The target is the TipAS antibiotic-recognition domain-containing protein.

Target sequence: MSTEERQFTPEEEEYIRGCWDRTITKLVELFDGKTATDDPRALDTLAEHHGWIMEYWPIDFDMYIELGRFYVAFPEPYARFEAFRTGLADYVAEIVEAYARERRPQ

Starting nanobody, numbered sequentially along its chain: QVQLVESGGGSVQAGGSLRLSCAASGRTSRIFLLAWFRQAPGKERENVAVIIQILGFTYYAESVKGRFTISRDNAKNTVYLQMNSLKPEDTAVYYCAAGRGVSIGLLQPDFYDYWGQGTQVTVSS

Predicted starting complex, target first:
């Protein structure tokens, strides 16, 4: 328990933020290519992101889904997606829901 | 098993500044969401600011945006609220709160698992 109280370094926080930026870039590419929101490539994009942040923030599947829902619904993150492409936030919201349906561990 | 202790409250004249601190102790390893709420007499407890530890995300209520800044010192397990340009309407008991997850409900008091006892802030005109 005490070892789980480790503070994140500025470098670790920068890495985690970079993972999110990289994920957004892939999501823009999928959106521009009109990739279906339940396509394996779209779902793999979220799975990769979750895997990268798990190295520093051990969140389970359900917590990751709630994080995704937060980013596509809360005003500031929503606006960030829309700044890349009109409609991107809603597109990503569909991917999050498809991911929740189709990739839940059994 | 998490304790939150606020400090830094007091009385100031309008236009003044205060810095609140919230020290967290106990089993803090799963605290990812820290927030400040406030409650004025006769009003519901309302969110003032939120910080998500690992993501560096911050949120501010519209009424305090540009005047208040939430920040953290992970080495001390402490969250701060810097309050500038204070107004009489900011008079309230300020509470620190901590949550074990992240959710769209992070502005709602019921989402938070741990609470401090509060610190009074009074702003006179």
């Amino acid at each position: 328990m005490s070892t789980e109280e480790r503070q994140f370094t500025p470098e670790e926080e920068e890495y985690i933020r970079g993972c999110w930026d990289r994920t957004i870039t892939k999501l823009v590419e999928l959106f521009d290519g009109k990739t279906a929101t339940d396509d394996p490539r779209a779902l793999d994009t979220l799975a990769e992101h979750h895997g990268w942040i798990m190295e520093y923030w051990p969140i389970d599947f359900d917590m990751y889904i709630e994080l995704g829902r937060f980013y596509v619904a809360f005003p500031e993150p929503y606006a960030r997606f829309e700044a890349f492409r009109t409609g991107l936030a809603d597109y990503v919201a569909e991917i999050v829901e498809a991911y929740a349906r189709e990739r839940r561990p059994q | 098993q998490v304790q939150l202790v606020e400090s830094g409250g007091g009385s100031v004249q309008a236009g003044g500044s205060l810095r609140l601190s919230c020290a967290a102790s106990g089993r803090t390893s799963r605290i990812f969401l820290l927030a400040w709420f406030r409650q004025a007499p006769g009003k519901e407890r309302e969110n003032v600011a939120v910080i998500i530890q690992i993501l560096g995300f911050t949120y501010y209520a519209e009424s305090v945006k540009g005047r208040f800044t939430i920040s953290r010192d992970n080495a001390k397990n402490t969250v701060y609220l810097q309050m500038n340009s204070l107004k009489p309407e900011d008079t309230a008991v300020y509470y620190c709160a901590a949550g074990r997850g992240v959710s769209i409900g992070l502005l709602q008091p019921d989402f938070y698992d741990y609470w401090g006892q509060g610190t009074q802030v009074t702003v006179s005109s």

Every structure and outcome here is a computed prediction, and none comes from measurement.

## Step 1: Phe57Pro and Val102Ala

In the binder, Phe57 of CDR2 rests on target Phe70 and Pro77, and Val102 of CDR3 on target Leu67 and Phe70. What do Phe57Pro and Val102Ala do together?

Prediction: Computed binding goes down, so the starting nanobody remains the working design. The variant cannot be placed reliably on the target. Both swaps shrink side chains around target Phe70, which probably costs hydrophobic contact.

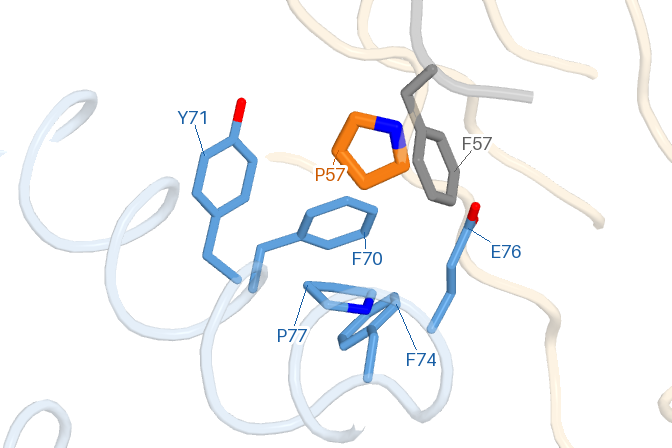
Phe57Pro, with the old side chain gray, the new one orange, and target Phe70, Tyr71, Phe74, Glu76 and Pro77 blue. In every panel, a dashed line is a polar contact in that particular model; only those that persist from model to model count as bonds in the text.

## Step 2: Swaps in all three loops

Binder Arg27 and Thr28 (CDR1) graze target Glu5, Ile52 (CDR2) lies against target Phe70, and Ser103 (CDR3) brushes target Glu66 and Phe70. How do Arg27Gly, Thr28His, Ile52Lys and Ser103Leu fare?

Prediction: They are expected to hurt badly and are dropped. No dependable binding arrangement emerges. Lysine may bring a charge into a nonpolar contact, though any of the four could be responsible.

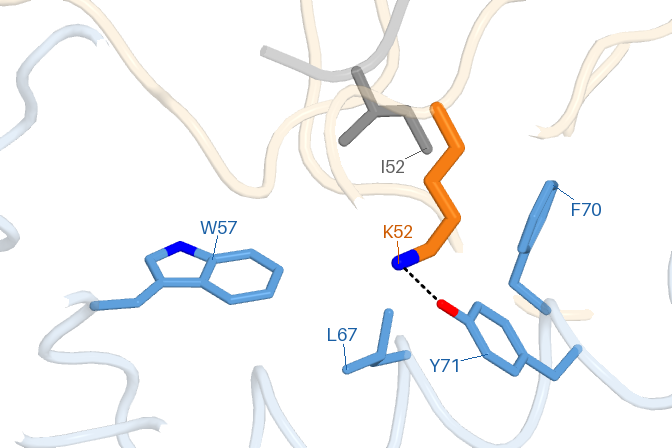
Ile52Lys beside target Trp57, Leu67, Phe70 and Tyr71.

## Step 3: Gly105Arg

Gly105 in the binder's CDR3 makes no consistent contact with the target. What does Gly105Arg do?

Prediction: Computed binding goes up, and Arg105 joins the working design. The arginine has no lasting partner on the target either. Elsewhere, binder Phe32 gains target Phe8 and binder Ile104 gains target Phe70, while binder Ile52 leaves Phe70 and framework Arg72 loses its salt bridge to target Glu13. The benefit may be indirect, since replacing a flexible glycine can restrict a loop's shape.

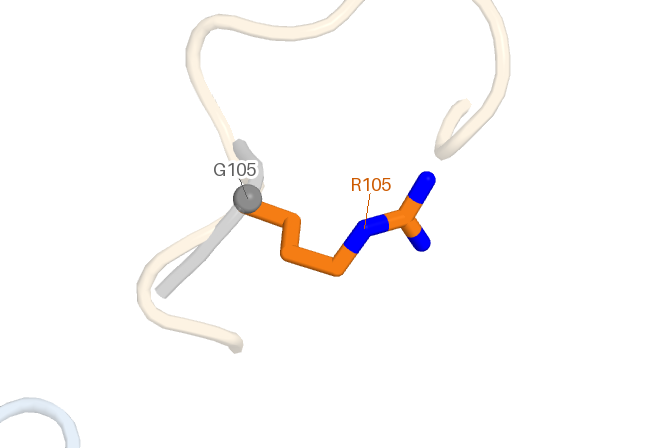
Gly105Arg, with no target residue near enough to draw.

## Step 4: Val102Asn

Binder Val102 now sits among target Trp57, Leu67 and Phe70. What follows from Val102Asn, which is similar in size but polar?

Prediction: Computed binding falls steeply, and valine stays. The complex cannot be modelled with confidence. An amide needs hydrogen-bond partners to repay the cost of leaving water, and this hydrophobic patch probably offers too few.

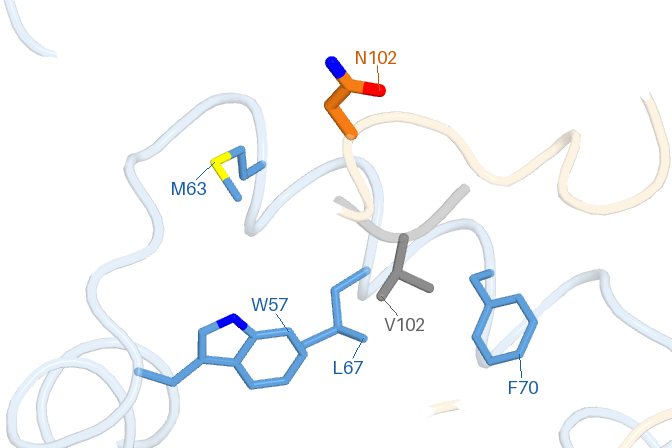
Val102Asn, overlaid on the earlier design's pose, with target Trp57, Met63, Leu67 and Phe70.

## Step 5: Val102Leu and Ile104Leu

Binder Val102 touches target Trp57, Leu67 and Phe70, and its CDR3 neighbour Ile104 shares Phe70. What is the effect of Val102Leu with Ile104Leu?

Prediction: The pair is expected to hurt and is set aside. Leu102 keeps target Leu67 and Phe70 but misses Trp57, while Leu104 adds target Ala73. Binder Phe32 trades target Phe8 for Met63. Both swapped positions remain hydrophobic, which suggests that shape matters too.

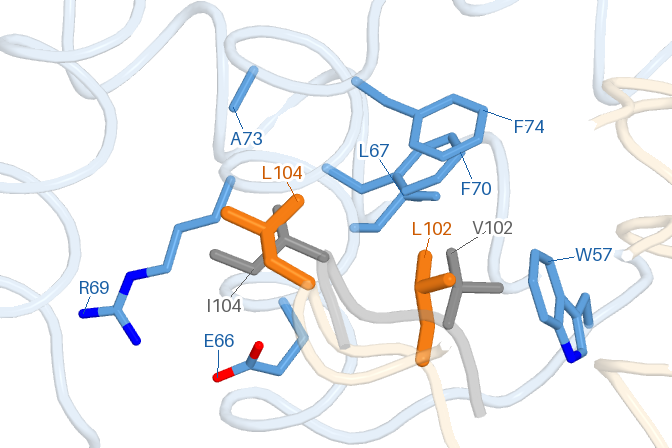
Val102Leu and Ile104Leu near target Trp57, Leu67, Phe70 and Ala73.

## Step 6: Leu55Ile

Leu55 in the binder's CDR2 contacts target Trp57 and Tyr71. What happens when Leu55Ile moves the side chain's branch point?

Prediction: Computed binding goes down, so leucine is retained. Ile55 holds Tyr71 alone, and binder Val102 also loses target Trp57. Branching nearer the backbone may spoil the fit around that tryptophan.

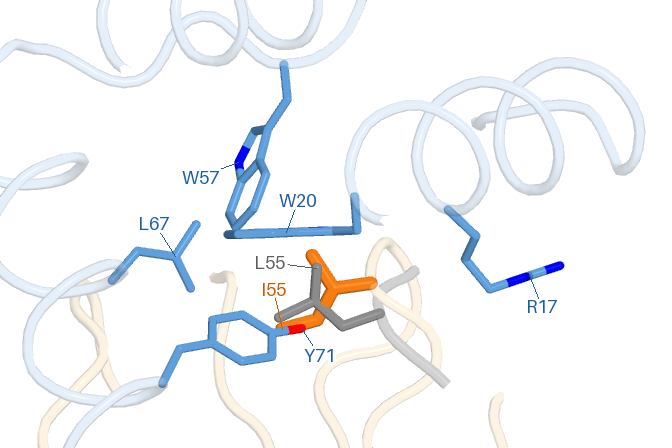
Leu55Ile with target Arg17, Trp20, Trp57, Leu67 and Tyr71.

## Step 7: Tyr59Lys

Binder Tyr59, in CDR2, leans on target Phe74. How does Tyr59Lys, exchanging a ring for a charged chain, fare?

Prediction: It is expected to hurt, and tyrosine stays. Lys59 still reaches Phe74 and forms a salt bridge with target Glu76, but binder Ile54 loses target Trp57. The charge pair apparently does not make up for the lost ring.

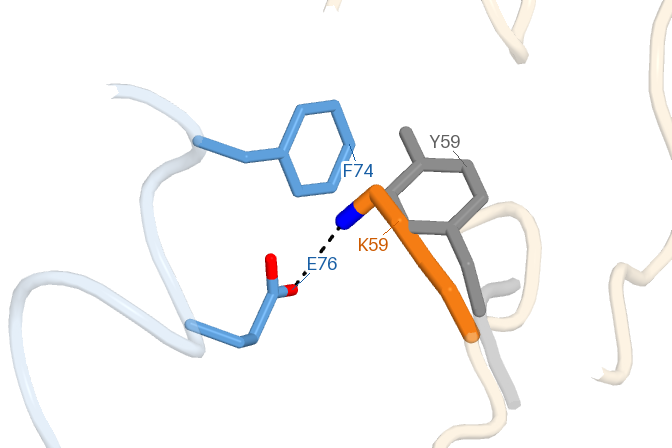
Tyr59Lys next to target Phe74 and Glu76.

## Step 8: Phe32Tyr and Ile104Met

Binder Phe32, in CDR1, meets target Phe8 and Trp57, and binder Ile104 meets target Phe70. What comes of Phe32Tyr with Ile104Met?

Prediction: Computed binding drops, and neither is kept. Tyr32 retains Trp57, exchanges Phe8 for target Ile59 and Met63, and hydrogen-bonds to the backbone of target Pro58. Met104 moves to target Ala73 and Phe74, and binder Val102 loses Trp57. The lost aromatic contacts may outweigh the gains.

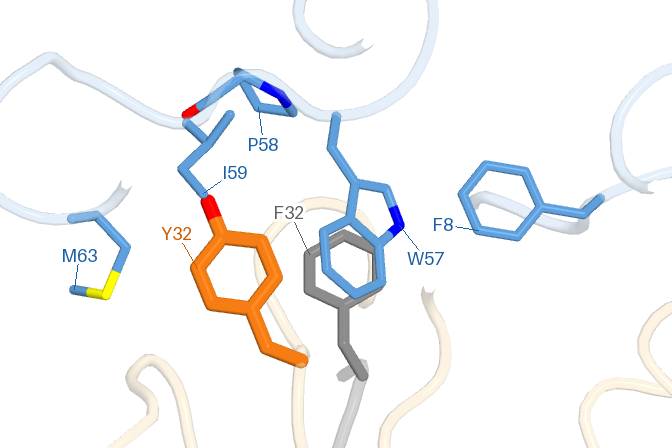
Phe32Tyr among target Phe8, Trp57, Pro58, Ile59 and Met63.

## Step 9: Gly101Tyr

Gly101 in the binder's CDR3 only skims target Met63. What does adding a large ring through Gly101Tyr do?

Prediction: Computed binding is essentially unchanged, and the working design keeps glycine. Tyr101 lies against target Met63 and Glu66, but among other shifts, binder Phe57 leaves target Phe74 and binder Asn74 loses a hydrogen bond to target Glu13. Gains and losses may cancel.

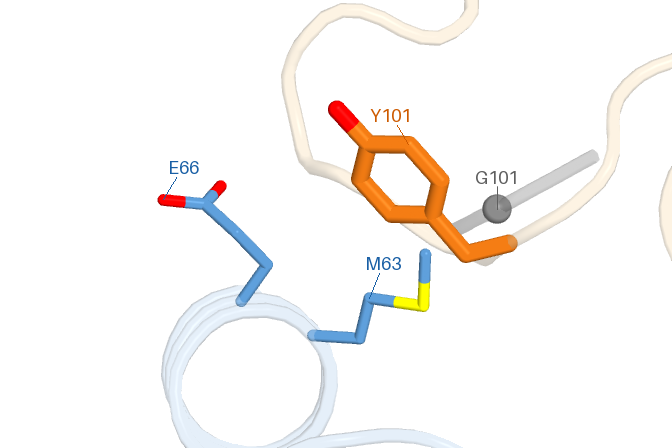
Gly101Tyr beside target Met63 and Glu66.

## Step 10: Phe57Tyr and Tyr59Glu

Binder Phe57 covers target Phe70, Phe74 and Pro77, and binder Tyr59 also touches Phe74. Where do Phe57Tyr and Tyr59Glu lead?

Prediction: Computed binding stays about level, and the pair is not adopted. Tyr57 holds Phe70 and Pro77, Glu59 still touches Phe74, and binder Ile104 moves from Phe70 to target Arg69 and Phe74. Keeping a ring at binder position 57 may preserve much of the fit.

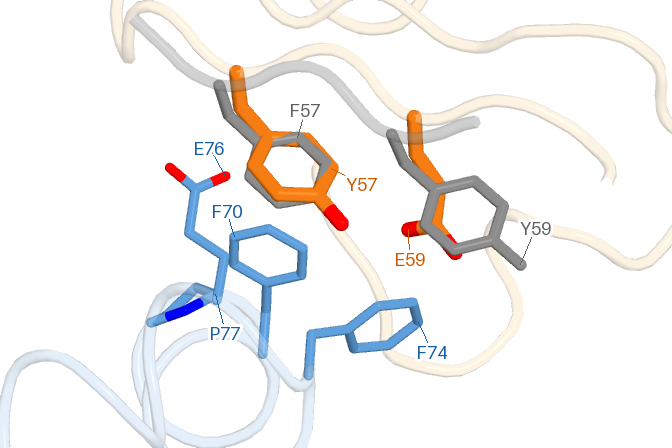
Phe57Tyr and Tyr59Glu with target Phe70, Phe74, Glu76 and Pro77.

## Step 11: Phe32Tyr and Ile52Met

Binder Phe32 contacts target Phe8 and Trp57, while binder Ile52 scarcely reaches target Phe70. What about Phe32Tyr with Ile52Met?

Prediction: This combination is expected to hurt and is discarded. Met52 extends to target Leu67, Phe70 and Tyr71, and Tyr32 trades Phe8 for target Met63. Binder Val102 loses Trp57 and binder Ile104 loses Phe70. Both Tyr32 variants so far give up Phe8, which casts suspicion on that swap without isolating it.

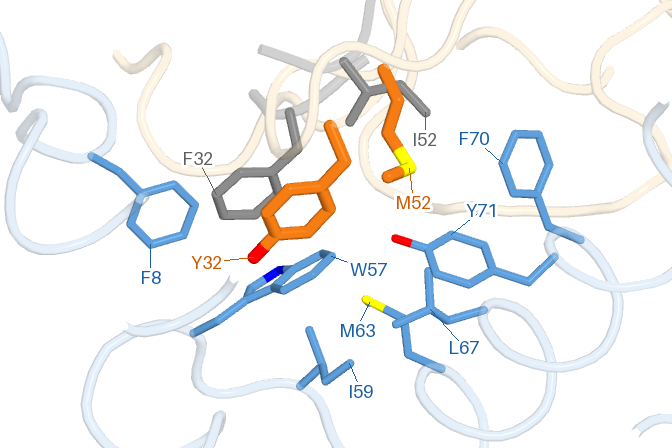
Phe32Tyr and Ile52Met near target Phe8, Trp57, Met63, Leu67, Phe70 and Tyr71.

## Step 12: Arg27Tyr and Leu106Tyr

Binder Arg27 lightly touches target Glu5, and Leu106 in CDR3 rests on target Phe70 and Phe74. What do Arg27Tyr and Leu106Tyr bring?

Prediction: Computed binding goes down, leaving the working design as it is. Tyr27 settles against Glu5 and Tyr106 keeps both phenylalanines. However, binder Phe57 and Ile104 lose Phe70, and binder Val102 loses target Trp57. The bulkier residue at 106 may displace its neighbours.

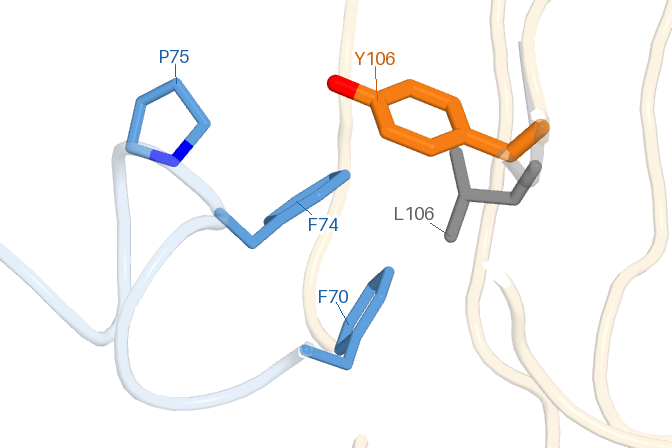
Leu106Tyr against target Phe70, Phe74 and Pro75.

## Step 13: Ile54Phe

Ile54 in the binder's CDR2 touches target Phe8, Ile16 and Trp57, and its backbone hydrogen-bonds to target Arg17. How does Ile54Phe do?

Prediction: The swap is expected to hurt and is not carried forward. Phe54 contacts target Phe8, Glu13 and Ile16, but loses Trp57 and the hydrogen bond. In this pose, the ring probably cannot fit where isoleucine does.

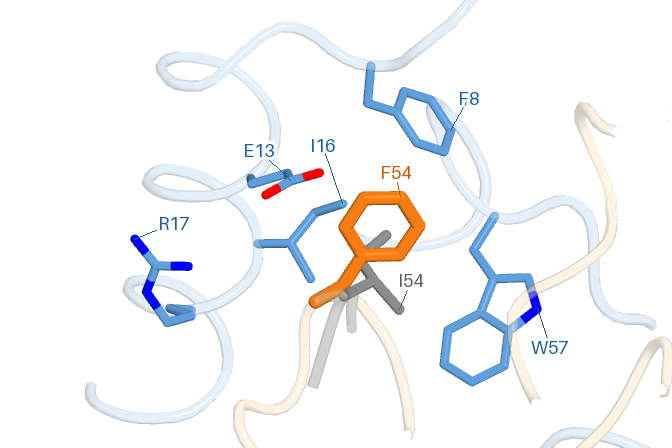
Ile54Phe with target Phe8, Glu13, Ile16, Arg17 and Trp57.

## Step 14: Phe57Ser and Val102Phe

Binder Phe57 spans target Phe70, Phe74 and Pro77, and binder Val102 meets target Trp57, Leu67 and Phe70. What results from Phe57Ser with Val102Phe?

Prediction: Computed binding goes down sharply, and the pair is dropped. Ser57 merely grazes target Glu76, while Phe102 touches target Glu66, Leu67 and Phe70 without Trp57. Removing the ring at binder position 57 seems the likelier cause, given the contacts that vanish with it.

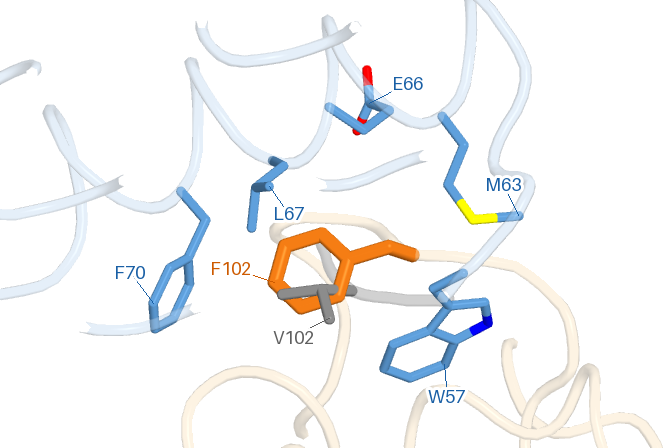
Val102Phe among target Trp57, Met63, Glu66, Leu67 and Phe70.

## Step 15: Phe32Lys and Val102Phe

Binder Phe32 touches target Phe8 and Trp57, and binder Val102 touches target Trp57, Leu67 and Phe70. What results from Phe32Lys with Val102Phe?

Prediction: Together they are expected to help, and both enter the working design. Lys32 keeps Phe8 and Trp57 while hydrogen-bonding to target Gln7 and the backbone of target Tyr56. Phe102 holds all of valine's partners and adds target Glu66. Lysine's carbon chain may stand in for the old ring while its tip makes polar contacts, and phenylalanine may fill the hydrophobic patch better. Neither swap can be credited alone.

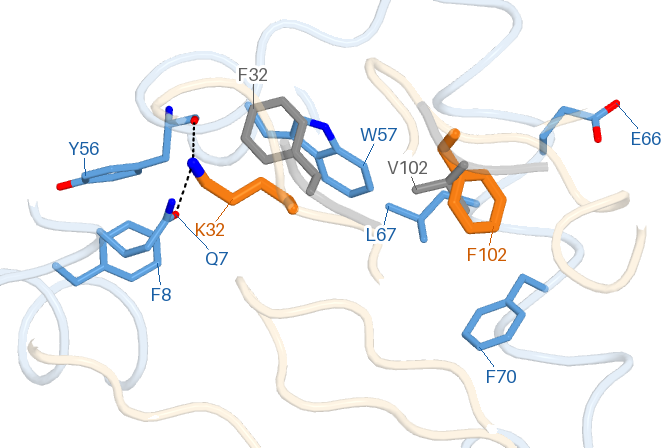
Val102Phe and Phe32Lys, with the old binder overlaid on the new pose, near target Gln7, Phe8, Tyr56, Trp57, Leu67 and Phe70.

## Step 16: Positions 53, 54, 101 and 106

In the binder's CDR2, Gln53 touches target Gln7 and Phe8, and Ile54 now meets target Ile16, Trp52, Ile53, Tyr56 and Trp57. In CDR3, Gly101 skims target Trp57, Ile59 and Met63, and Leu106 contacts target Phe70 and Phe74. How do Gln53Pro, Ile54Phe, Gly101Lys and Leu106Met fare?

Prediction: Computed binding goes up, and all four are kept. The binder shifts on the target. Pro53 only brushes Gln7, Phe54 nestles against Phe8, Tyr56 and Trp57, Lys101 lies along Met63, and Met106 retains leucine's partners. Unlike in step 13, Phe54 reaches Trp57, so the altered pose may accommodate the ring, though each swap's share is unknown.

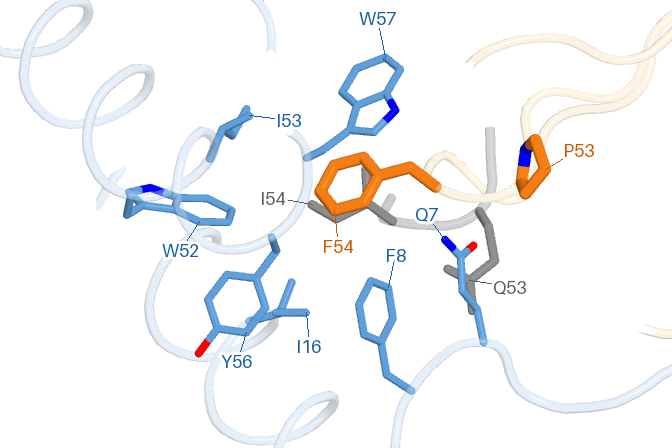
Ile54Phe and Gln53Pro with target Gln7, Phe8, Ile16, Trp52, Ile53, Tyr56 and Trp57.

## Step 17: Positions 54, 57, 59 and 103

Binder Phe54 contacts target Phe8, Tyr56 and Trp57, and binder Phe57 covers target Phe70, Phe74, Glu76 and Pro77. Binder Tyr59 touches Phe74, and binder Ser103 hydrogen-bonds to target Glu66. What do Phe54Tyr, Phe57Tyr, Tyr59Phe and Ser103Pro do?

Prediction: They are expected to hurt greatly, and none is kept. With no trustworthy model of the complex, contacts cannot settle why. Proline would remove serine's hydrogen bond and might distort CDR3, and a hydroxyl at 54 might be hard to bury.

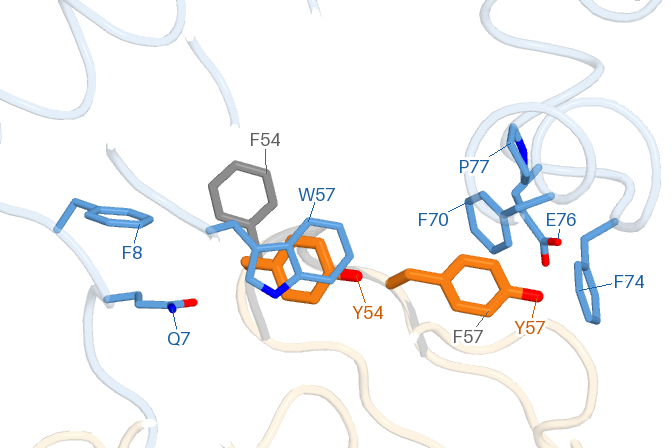
Phe57Tyr and Phe54Tyr, overlaid on the earlier design's pose, near target Phe8, Trp57, Phe70, Phe74, Glu76 and Pro77.

## What does this target want from a binder?

The best design overall comes from step 16 and carries Phe32Lys, Gln53Pro, Ile54Phe, Gly101Lys, Val102Phe, Gly105Arg and Leu106Met. Its computed binding is far above the starting nanobody's, and its interface is predicted with confidence.

Final sequence: QVQLVESGGGSVQAGGSLRLSCAASGRTSRIKLLAWFRQAPGKERENVAVIIPFLGFTYYAESVKGRFTISRDNAKNTVYLQMNSLKPEDTAVYYCAAGRKFSIRMLQPDFYDYWGQGTQVTVSS

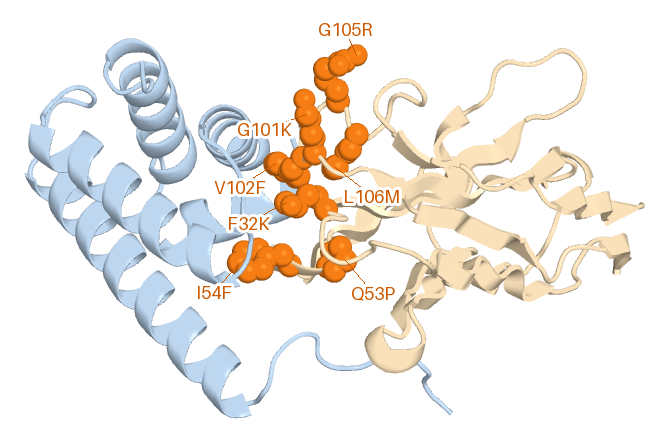
The whole final complex, with the target pale blue, the binder pale orange, and side chains that differ from the start as orange spheres.

The predictions favor hydrophobic coverage of target Trp57, Leu67, Phe70 and Phe74. In CDR3, that means a well-fitting nonpolar residue at 102, here phenylalanine, supported by Ile104 and Met106. In CDR2, it means Ile52, Leu55, an aromatic ring at 57, and a hydrophobic residue at 54 that reaches target Trp57.

Around this core, the favored design adds hydrogen bonds from binder Lys32 to the backbone of target Pro58, from binder Ser103 to target Glu66, and from the framework backbone to target Glu5. Arginine is favored over glycine at binder position 105, probably for indirect reasons.

The predictions disfavor polar asparagine at binder position 102, isoleucine at 55, lysine at 59, and the tested combinations that remove the ring at 57 or put tyrosine at 32. Above all, they favor preserving contact with target Trp57: its loss repeatedly accompanies lower computed binding, even when a new salt bridge or hydrogen bond appears.